# Nanobody substitutions against a DUF4326 domain-containing protein

The target was a DUF4326 domain-containing protein from Actinomycetes, and the sequence used may represent just one domain of it.

Target sequence: MTGEARTPRRVRVTWRHKGGRQPSGVVYVGRPTRWGNPYPVQTYGLNEALRRFREHLRARPDLVADAREVLTGYDLACYCPEGQPCHADEWLTLLNTSQVG

Starting nanobody (VHH): QVQLVESGGGPVEAGGSLRLSCAASGRPFSKYDFAWFRQAPGKEREFLSVLSPSGRTLSIADSVKGRFTMSRDPAKITVYLQMNGLKPEDTAVYYCAASPFELTQFPDNEIFYADWGQGTQVTVSS

Here is the predicted structure of the unmutated complex.
Amino acid sequence: MTGEARTPRRVRVTWRHKGGRQPSGVVYVGRPTRWGNPYPVQTYGLNEALRRFREHLRARPDLVADAREVLTGYDLACYCPEGQPCHADEWLTLLNTSQVG
Amino acid sequence: QVQLVESGGGPVEAGGSLRLSCAASGRPFSKYDFAWFRQAPGKEREFLSVLSPSGRTLSIADSVKGRFTMSRDPAKITVYLQMNGLKPEDTAVYYCAASPFELTQFPDNEIFYADWGQGTQVTVSS
């Protein structure tokens, strides 16, 4: 397959039960999924929550390996406001590194 | 992404049984939770049941408990919905859906299911 692979992106959860169809190719990565940031922004503030999340990912190579297997190629959805850094950006950085298809 | 294709639907008399199949391809079957949903005309999509990668039923809707059972066959990369005691209100399009991770909370929320089949029609006549 020589076609250009689309680069997965972060999307904000905006779909609802309108007609009952979720967009295909999008995985929700917020809490309570295993992909969520265990350090809530409400508790730690944005910068500290993200710093702790990066440490969490470094401490869990098994989690990252699982994510590479099952999340690669999906857009990643969260409720975080557009323009605000969030844990989904950290996942995208890890998963969108230069990889052959 | 997991490609999902449902089959086994069709007309059936009330009280009858059907077994729906959901053939999966594309990504590792062994990591995914699989669920069945259904949607009757003019209604919202309704969660039915979700099965873990190991074959354990994680949740089942009260409306079908005791009548519907999920199972999976890793060798055939297929998930099944066995439907017994069918009623006219079971008439709907039945959808298979897949989540790339085990759902521990809110398994009925469609947001957790990344891949969906096209659906198979089940029509239960009185």
């Amino acid at each position: 397959m020589t076609g250009e692979a689309r680069t997965p992106r972060r999307v904000r959860v905006t779909w609802r039960h309108k007609g009952g169809r979720q967009p295909s190719g999008v995985v929700y990565v917020g809490r309570p999924t295993r992909w969520g940031n265990p350090y809530p922004v409400q508790t730690y503030g944005l910068n500290e929550a993200l710093r702790r999340f990066r440490e969490h990912l470094r401490a869990r190579p098994d989690l990252v390996a699982d994510a590479r297997e099952v999340l690669t190629g999906y857009d990643l959805a969260c409720y975080c406001p557009e323009g605000q850094p969030c844990h989904a950006d950290e996942w995208l950085t890890l998963l969108n590194t230069s990889q052959v298809g | 992404q997991v490609q999902l294709v449902e089959s086994g639907g069709g007309p059936v008399e009330a009280g009858g049984s059907l077994r729906l199949s959901c053939a999966a391809s594309g990504r590792p079957f062994s990591k995914y939770d699989f669920a069945w949903f259904r949607q009757a005309p003019g209604k919202e999509r309704e969660f039915l049941s979700v099965l873990s990668p190991s074959g354990r039923t994680l949740s089942i809707a009260d409306s079908v408990k005791g009548r519907f059972t999920m199972s999976r066959d890793p060798a055939k990369i297929t998930v099944y919905l066995q439907m017994n005691g069918l009623k006219p209100e079971d008439t709907a399009v039945y959808y298979c859906a897949a989540s790339p991770f085990e759902l521990t909370q809110f398994p009925d929320n469609e947001i957790f299911y990344a891949d969906w089949g096209q659906g198979t029609q089940v029509t239960v006549s009185s």

The site consisted of loops, strands and helical residues. Initially, the nanobody's CDR3 lay across target Val27, Tyr28, Pro32, Thr33 and Trp35, while CDR1 reached target Glu69 and Thr72. Both loops touched target Tyr74. Numbering is sequential along each chain rather than by an antibody scheme, and residues not marked as the target's belong to the binder.

All structures and outcomes here were computed by a prediction model, and none was measured in an assay. Each design was built on and compared with the incumbent, the best design up to that point.

## Pro28Gly and Lys31Leu

In CDR1, Pro28 had no consistent target contact, and Lys31 packed against target Glu69. Together, Pro28Gly and Lys31Leu made predicted binding weaker. The complex could not be modelled reliably, but leucine may have been a poor replacement for a positive charge beside an acidic residue.

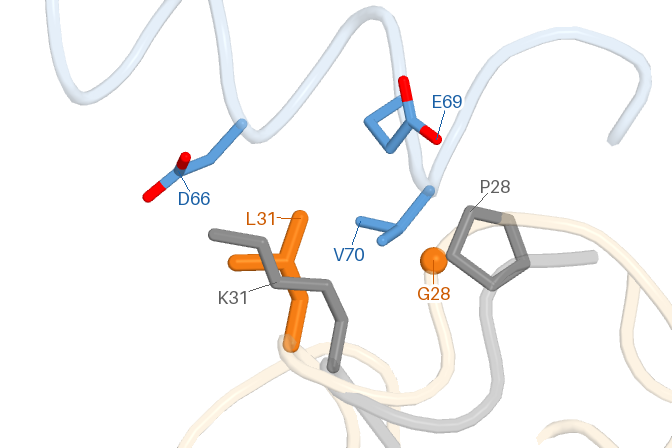
Lys31Leu and Pro28Gly near target Asp66, Glu69 and Val70, with old side chains gray, new ones orange and target residues blue. Each close-up shows one of several predicted models, with close polar atoms joined by dashes; the description keeps to bonds found in a majority of the models.

## Lys31Leu

This design replaced only Lys31, the neighbor of target Glu69. For Lys31Leu, predicted binding was much lower, again without a dependable pose. This substitution was therefore harmful by itself, plausibly because the acidic surface favored lysine's charge.

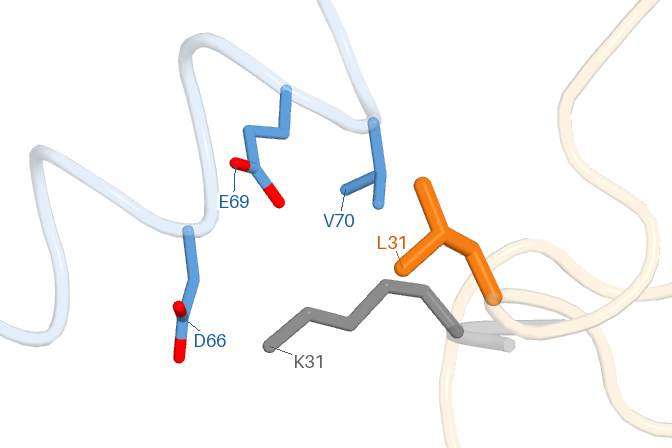
Lys31Leu beside target Asp66, Glu69 and Val70.

## Gln105Glu

Gln105 in CDR3 rested on target Pro32. Checked in silico, Gln105Glu looked like a wash and was not kept. Glutamate, similar in shape, made the same contact, which suggested that packing mattered more here than charge.

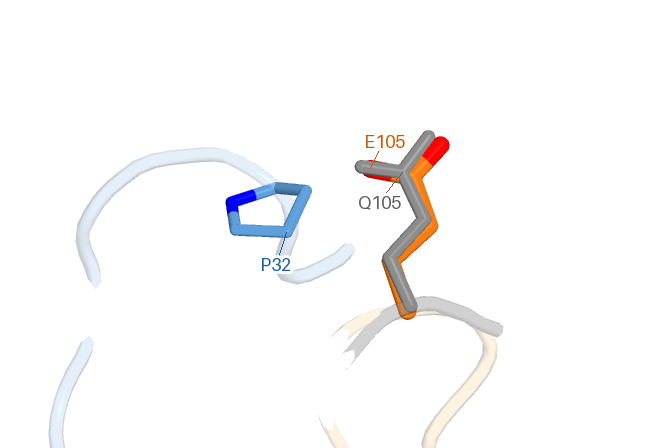
Gln105Glu next to target Pro32.

## Pro28Gly and Phe112Asn

Pro28 lacked a regular partner, whereas Phe112 in CDR3 packed against target Tyr28, Pro32 and Thr33. The binder bearing Pro28Gly and Phe112Asn was predicted to fall far short of the incumbent. No reliable pose emerged. A small polar amide would cover that patch poorly compared with an aromatic ring, though it was not tested alone.

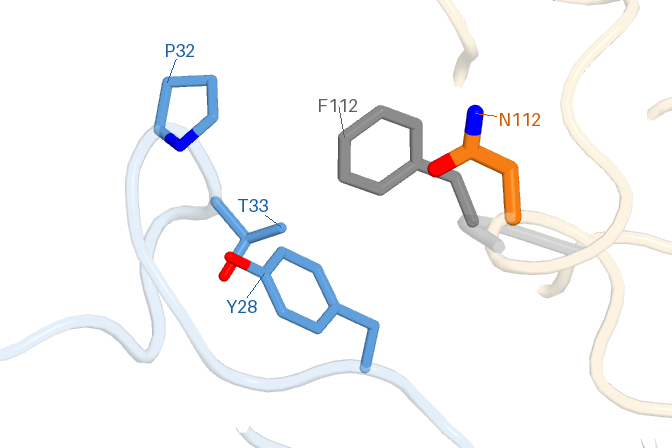
Phe112Asn among target Tyr28, Pro32 and Thr33.

## Pro28Gly and Asn109Asp

Neither Pro28 nor CDR3's Asn109 touched the target consistently. The computed binding call for Pro28Gly with Asn109Asp was a gain, and this design became the incumbent.

Asp109 formed a salt bridge with target Arg16, which Ile111 now also touched. Gly28 found no steady partner, and Arg27 lost its hydrogen bonds to the backbone of target Glu69 and Thr72. The new charge pair was the likeliest benefit, although glycine's flexibility may have contributed.

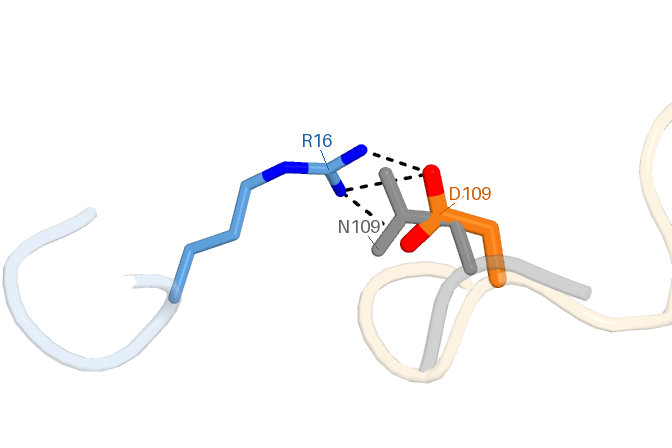
Asn109Asp with target Arg16.

## Phe101Val and Glu102Gly

In CDR3, Phe101 packed on target Thr33, Trp35 and Val70, while Glu102 had no stable contact. After Phe101Val and Glu102Gly, the binder showed a gain in predicted affinity, and both were carried forward.

Val101 still packed on target Thr33 and Trp35 and added a backbone-to-backbone hydrogen bond with target Arg34, which Gly102 grazed. Lys31 gained a salt bridge to target Asp66. The smaller residues probably let the loop's main chain settle closer, but their contributions could not be separated.

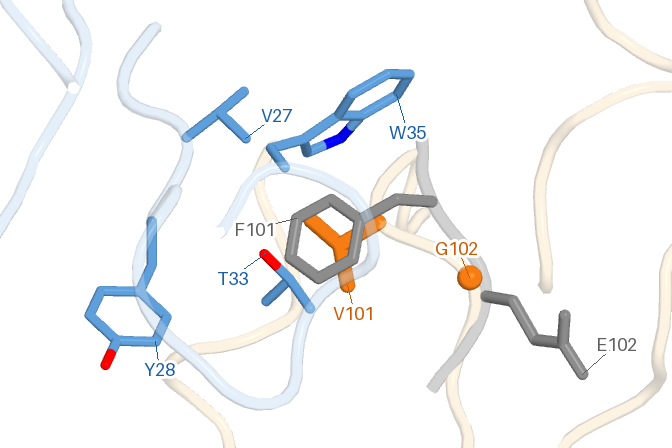
Phe101Val and Glu102Gly near target Val27, Tyr28, Thr33 and Trp35, with the old binder overlaid on the new pose.

## Tyr32Val and Asp115Ile

Tyr32 in CDR1 and Asp115 in CDR3 both hydrogen-bonded to target Tyr74, and Asp115 also packed against it. Tyr32Val with Asp115Ile made modelled binding much weaker.

Val32 lost steady contact, and Ile115 kept only the packing. The backbone bonds from Pro100 to target Trp35 and from Val101 to target Arg34 also disappeared. Removing both polar partners of the target tyrosine may have unsettled the loops.

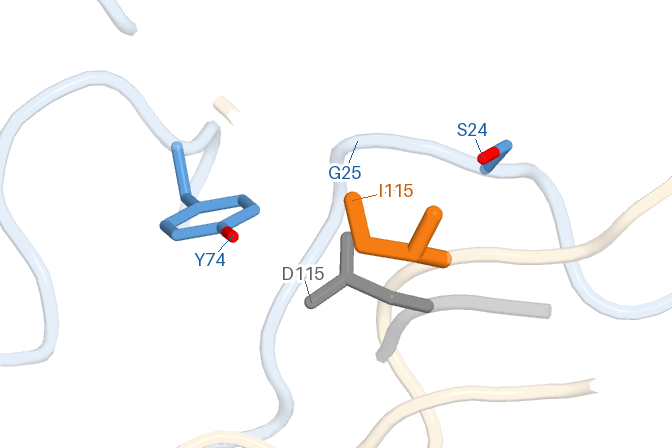
Asp115Ile near target Ser24, Gly25 and Tyr74.

## Val101Ser and Gln105Val

Val101 packed on target Thr33 and Trp35 and bonded to the backbone of target Arg34, while Gln105 lay on target Pro32. For Val101Ser with Gln105Val, predicted binding was lower.

Val105 preserved its contact, but Ser101 only brushed target Arg34 and Trp35. Pro100's bond to target Trp35 and Lys31's bridge to target Asp66 were lost too. Serine probably offered too little nonpolar surface to seat the loop.

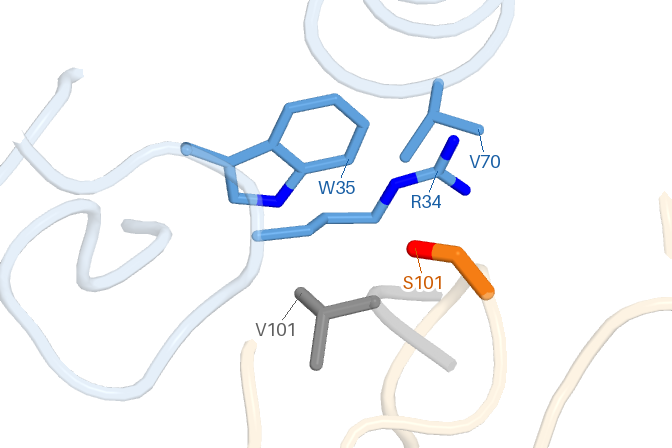
Val101Ser near target Arg34, Trp35 and Val70, with the old binder superposed on the new pose.

## Asp109Pro and Ala114Val

Asp109 paired with target Arg16, and Ala114 in CDR3 sat against target Val27 and Tyr74. In silico, Asp109Pro with Ala114Val looked like a major downgrade. The binder could not be placed with confidence. Proline removed the charge and restricted the backbone, while valine added bulk, so either could have been responsible.

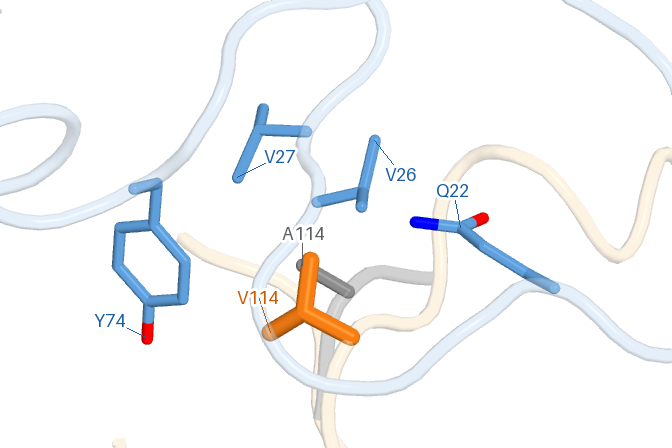
Ala114Val near target Gln22, Val26, Val27 and Tyr74.

## Tyr32Phe and Ile111Leu

Tyr32 hydrogen-bonded to target Tyr74, and Ile111 in CDR3 packed among target Val13, Arg16, Tyr28 and Tyr79. The binder bearing Tyr32Phe and Ile111Leu was predicted to perform like the incumbent, which stayed in place.

Phe32, lacking the hydroxyl, packed on target Val70 instead. Leu111 kept isoleucine's contacts apart from target Tyr79. Both changes seemed tolerable, although opposing effects might have cancelled.

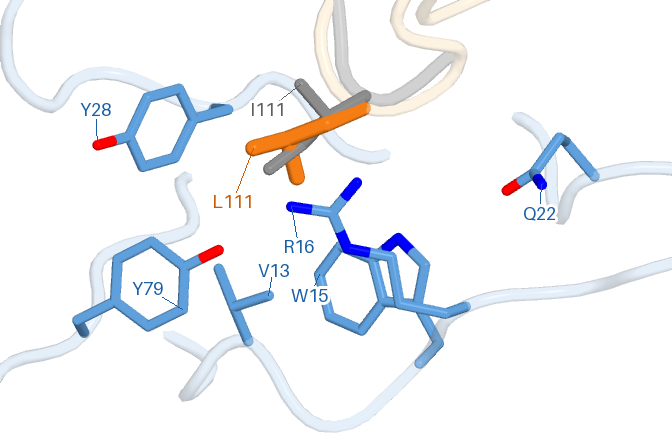
Ile111Leu amid target Val13, Trp15, Arg16, Gln22, Tyr28 and Tyr79.

## Tyr32Leu

Here the only residue replaced was Tyr32, with its hydrogen bond to target Tyr74. The predicted binding call for Tyr32Leu was a gain, making it the new incumbent.

Leu32 packed on target Val70, and Pro100 gained contact with target Leu71. Nonpolar packing against this helix apparently outweighed the hydrogen bond. Valine may have been too short to reach it, and phenylalanine reached it without a net gain, but both had been tried alongside other substitutions.

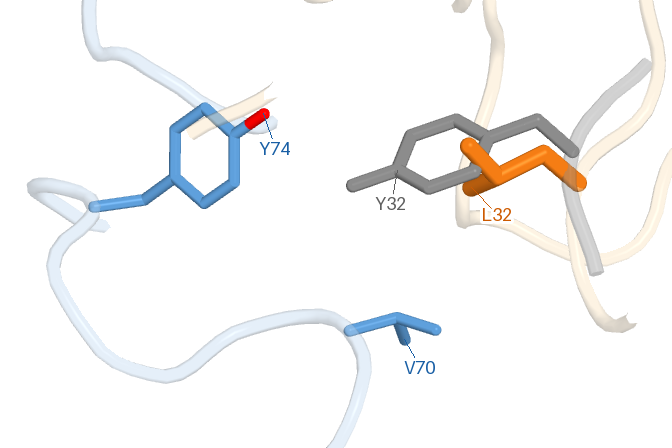
Tyr32Leu with target Val70 and Tyr74.

## Lys31Arg and Val101Ile

Lys31 formed salt bridges with target Asp66 and Glu69 and packed on target Val70. Val101 lay against target Thr33 and Trp35, bonded to the backbone of target Arg34. After Lys31Arg and Val101Ile, the binder showed a large loss in expected affinity.

Arg31 retained only target Glu69 as a partner. Ile101 kept the packing but lost the backbone bond, and Pro100 lost its bond to target Trp35. Despite conserving the chemistry, either larger side chain may have spoiled a close fit.

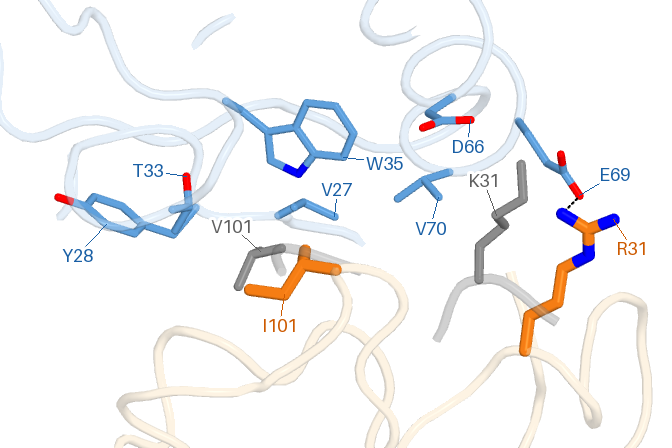
Val101Ile and Lys31Arg with target Val27, Tyr28, Thr33, Trp35, Asp66, Glu69 and Val70.

## Gly102Asp

Gly102 made only glancing contact with target Arg34. Gly102Asp made predicted binding much weaker.

Asp102 formed no salt bridge with that arginine and still hardly touched it. Val101's backbone bond to target Arg34 and Lys31's bridge to target Glu69 were lost. Glycine probably permitted a loop conformation that a side chain disfavored, even one of complementary charge.

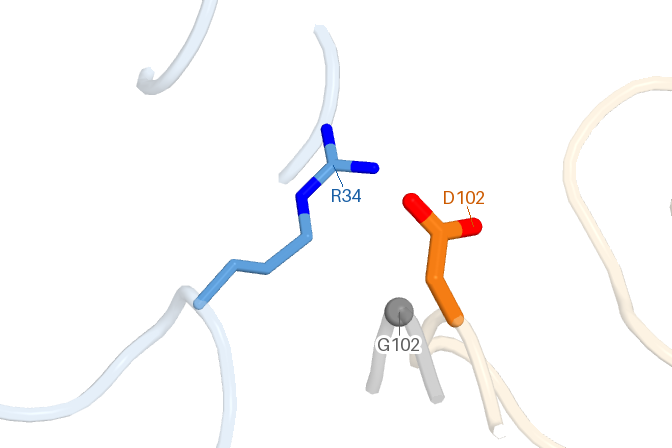
Gly102Asp beside target Arg34.

## Arg27Leu and Gly102Phe

Arg27 in CDR1 lightly touched target Arg68, Glu69 and Thr72, and Gly102 grazed target Arg34. For Arg27Leu with Gly102Phe, computed binding was far lower.

Leu27 only skimmed target Glu69, while Phe102 gained packing on target Arg34. These contacts did not explain the drop; the loss of glycine's flexibility or of a positive charge near the acidic helix might have.

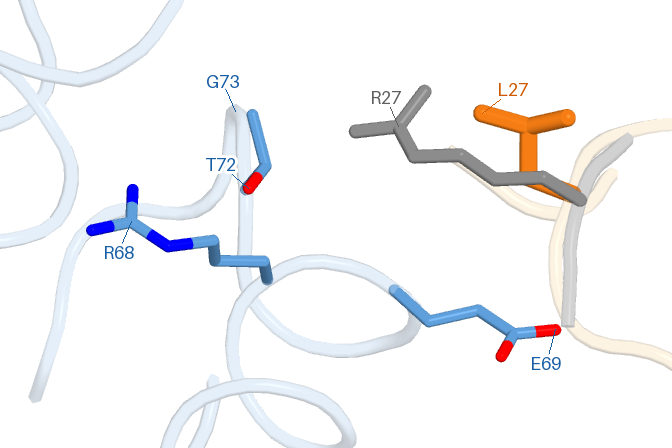
Arg27Leu near target Arg68, Glu69, Thr72 and Gly73.

## Gly28Leu and Tyr113His

Gly28 sat at the edge of target Glu69 and Val70, and Tyr113 in CDR3 scarcely touched target Gln22. Checked computationally, Gly28Leu with Tyr113His looked like a severe downgrade. No trustworthy pose resulted. Such faint original contacts could not account for this, so either residue may have mattered for loop shape.

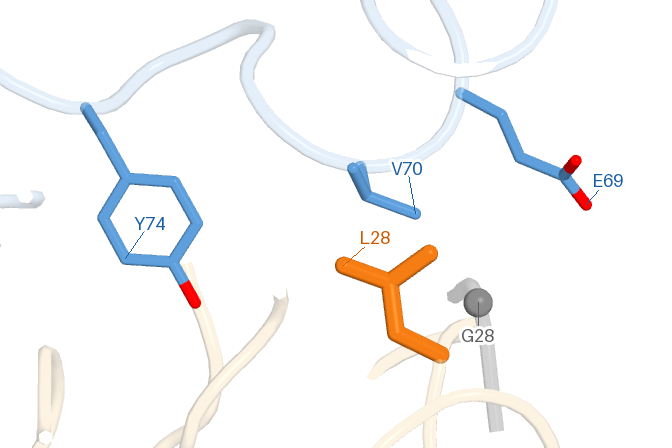
Gly28Leu near target Glu69, Val70 and Tyr74.

## Val101Leu and Asp115Asn

Val101 engaged target Thr33, Arg34 and Trp35, while Asp115 hydrogen-bonded to and packed on target Tyr74. The binder bearing Val101Leu and Asp115Asn was predicted to underperform the incumbent badly. The pose was too uncertain to read. Asparagine can still hydrogen-bond, which made leucine's extra length a suspect, but the lost charge could also have mattered.

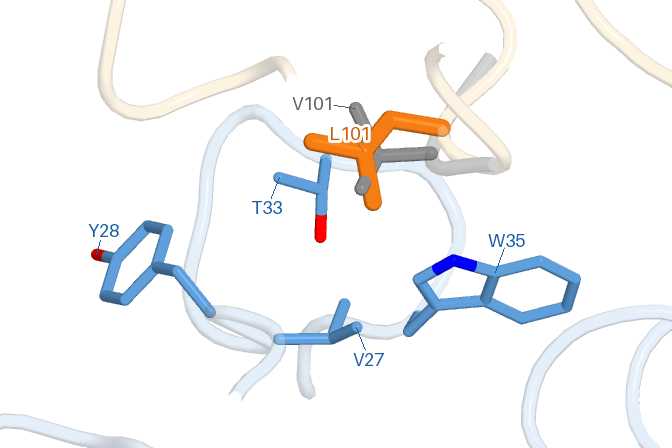
Val101Leu among target Val27, Tyr28, Thr33 and Trp35.

## Gly28Asp and Val101Leu

Gly28 brushed target Glu69 and Val70, and Val101 combined packing on target Thr33 and Trp35 with its backbone bond to target Arg34. The modelled binding call for Gly28Asp with Val101Leu was a large loss.

Asp28 had no lasting contact. Leu101 additionally reached target Val27 but lost the backbone bond, and Pro100 lost its bond to target Trp35 and its packing on target Leu71. As with isoleucine, extra bulk may have displaced the main chain, although aspartate near the acidic helix could share the blame.

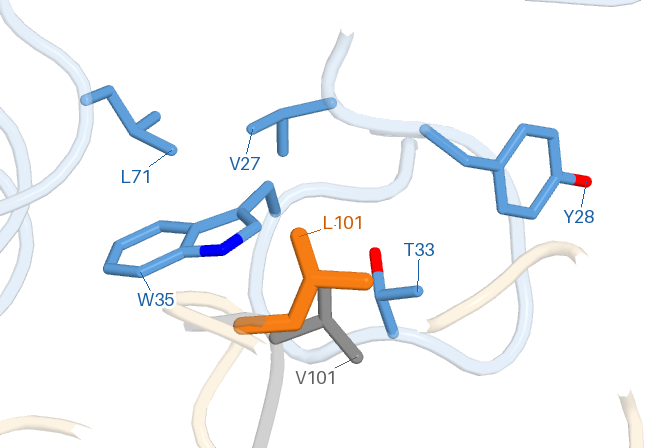
Val101Leu with target Val27, Tyr28, Thr33, Trp35 and Leu71.

## Ile111Val

Ile111 packed against target Val13, Arg16 and Tyr28. After Ile111Val, the binder showed a steep loss in predicted affinity.

Val111 held on to target Tyr28 alone. Since leucine had kept the other contacts in a design that matched its incumbent, this pocket seemed to need more reach than valine offered.

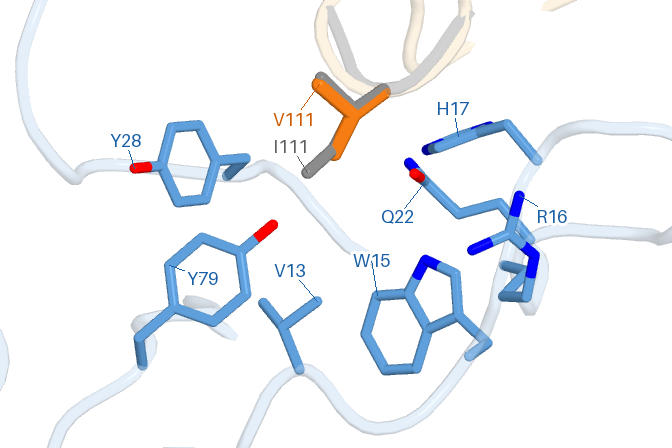
Ile111Val amid target Val13, Trp15, Arg16, His17, Gln22, Tyr28 and Tyr79.

## Gly102Pro and Tyr113Trp

Gly102 and Tyr113 made only marginal contact, with target Arg34 and Gln22 respectively. Gly102Pro with Tyr113Trp made expected binding far weaker. No convincing complex was obtained. Proline's rigidity could have blocked a conformation open to glycine, though the bulkier tryptophan was not ruled out.

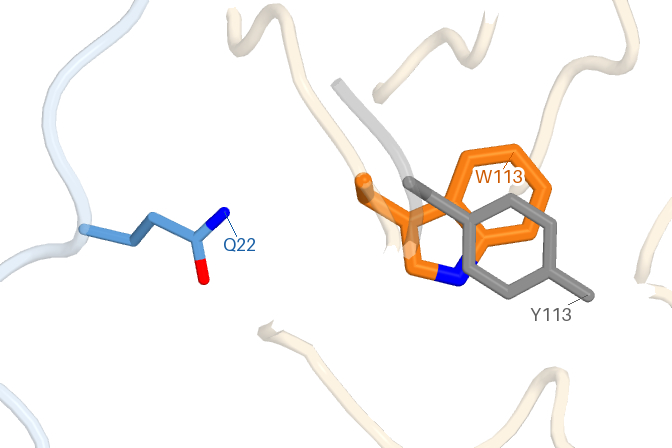
Tyr113Trp next to target Gln22.

## The final design

The best design overall was the incumbent established by Tyr32Leu, which also carried Pro28Gly, Phe101Val, Glu102Gly and Asn109Asp. It was predicted to bind far better than the starting nanobody, with a confidently modelled interface.

Final sequence: QVQLVESGGGPVEAGGSLRLSCAASGRGFSKLDFAWFRQAPGKEREFLSVLSPSGRTLSIADSVKGRFTMSRDPAKITVYLQMNGLKPEDTAVYYCAASPVGLTQFPDDEIFYADWGQGTQVTVSS

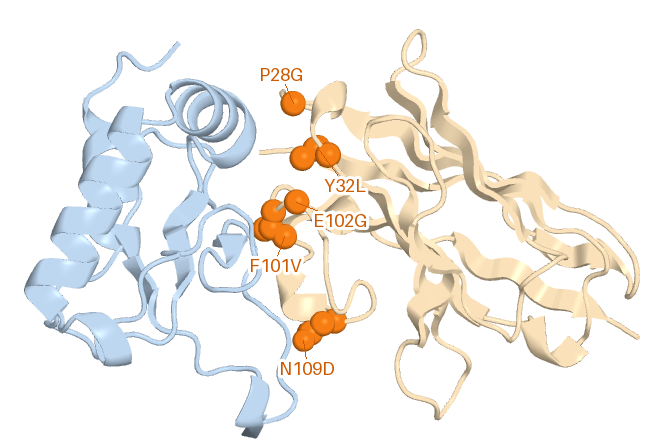
The whole final complex, with the target pale blue, the binder pale orange and side chains that differ from the start as orange spheres.

## What the target wants from a binder

The predictions favored a CDR3 whose main chain lay close to the target, with backbone hydrogen bonds from Pro100 to target Trp35 and from Val101 to target Arg34. This went with compact, nonpolar valine at 101 and glycine at 102. Designs with serine, isoleucine or leucine at 101 all fared worse, though each carried a second substitution.

Around that segment, they favored nonpolar side chains of the right size: leucine at 32 against target Val70, isoleucine or possibly leucine at 111 against target Val13, Arg16 and Tyr28, and phenylalanine at 112 over target Tyr28, Pro32 and Thr33. The preferred polar partners were Lys31 for target Asp66 and Glu69, Asp109 for target Arg16, and Asp115 for target Tyr74. Position 105 accepted glutamine or glutamate.

The clearest things to avoid, each isolated by a single substitution, were trading Lys31 for leucine, shortening Ile111 to valine and replacing Gly102 with aspartate. Paired substitutions also counseled caution at Gly28, Tyr113 and Ala114. Overall, the predictions favored preserving loop fit and existing charge pairs over adding bulk to gain contacts.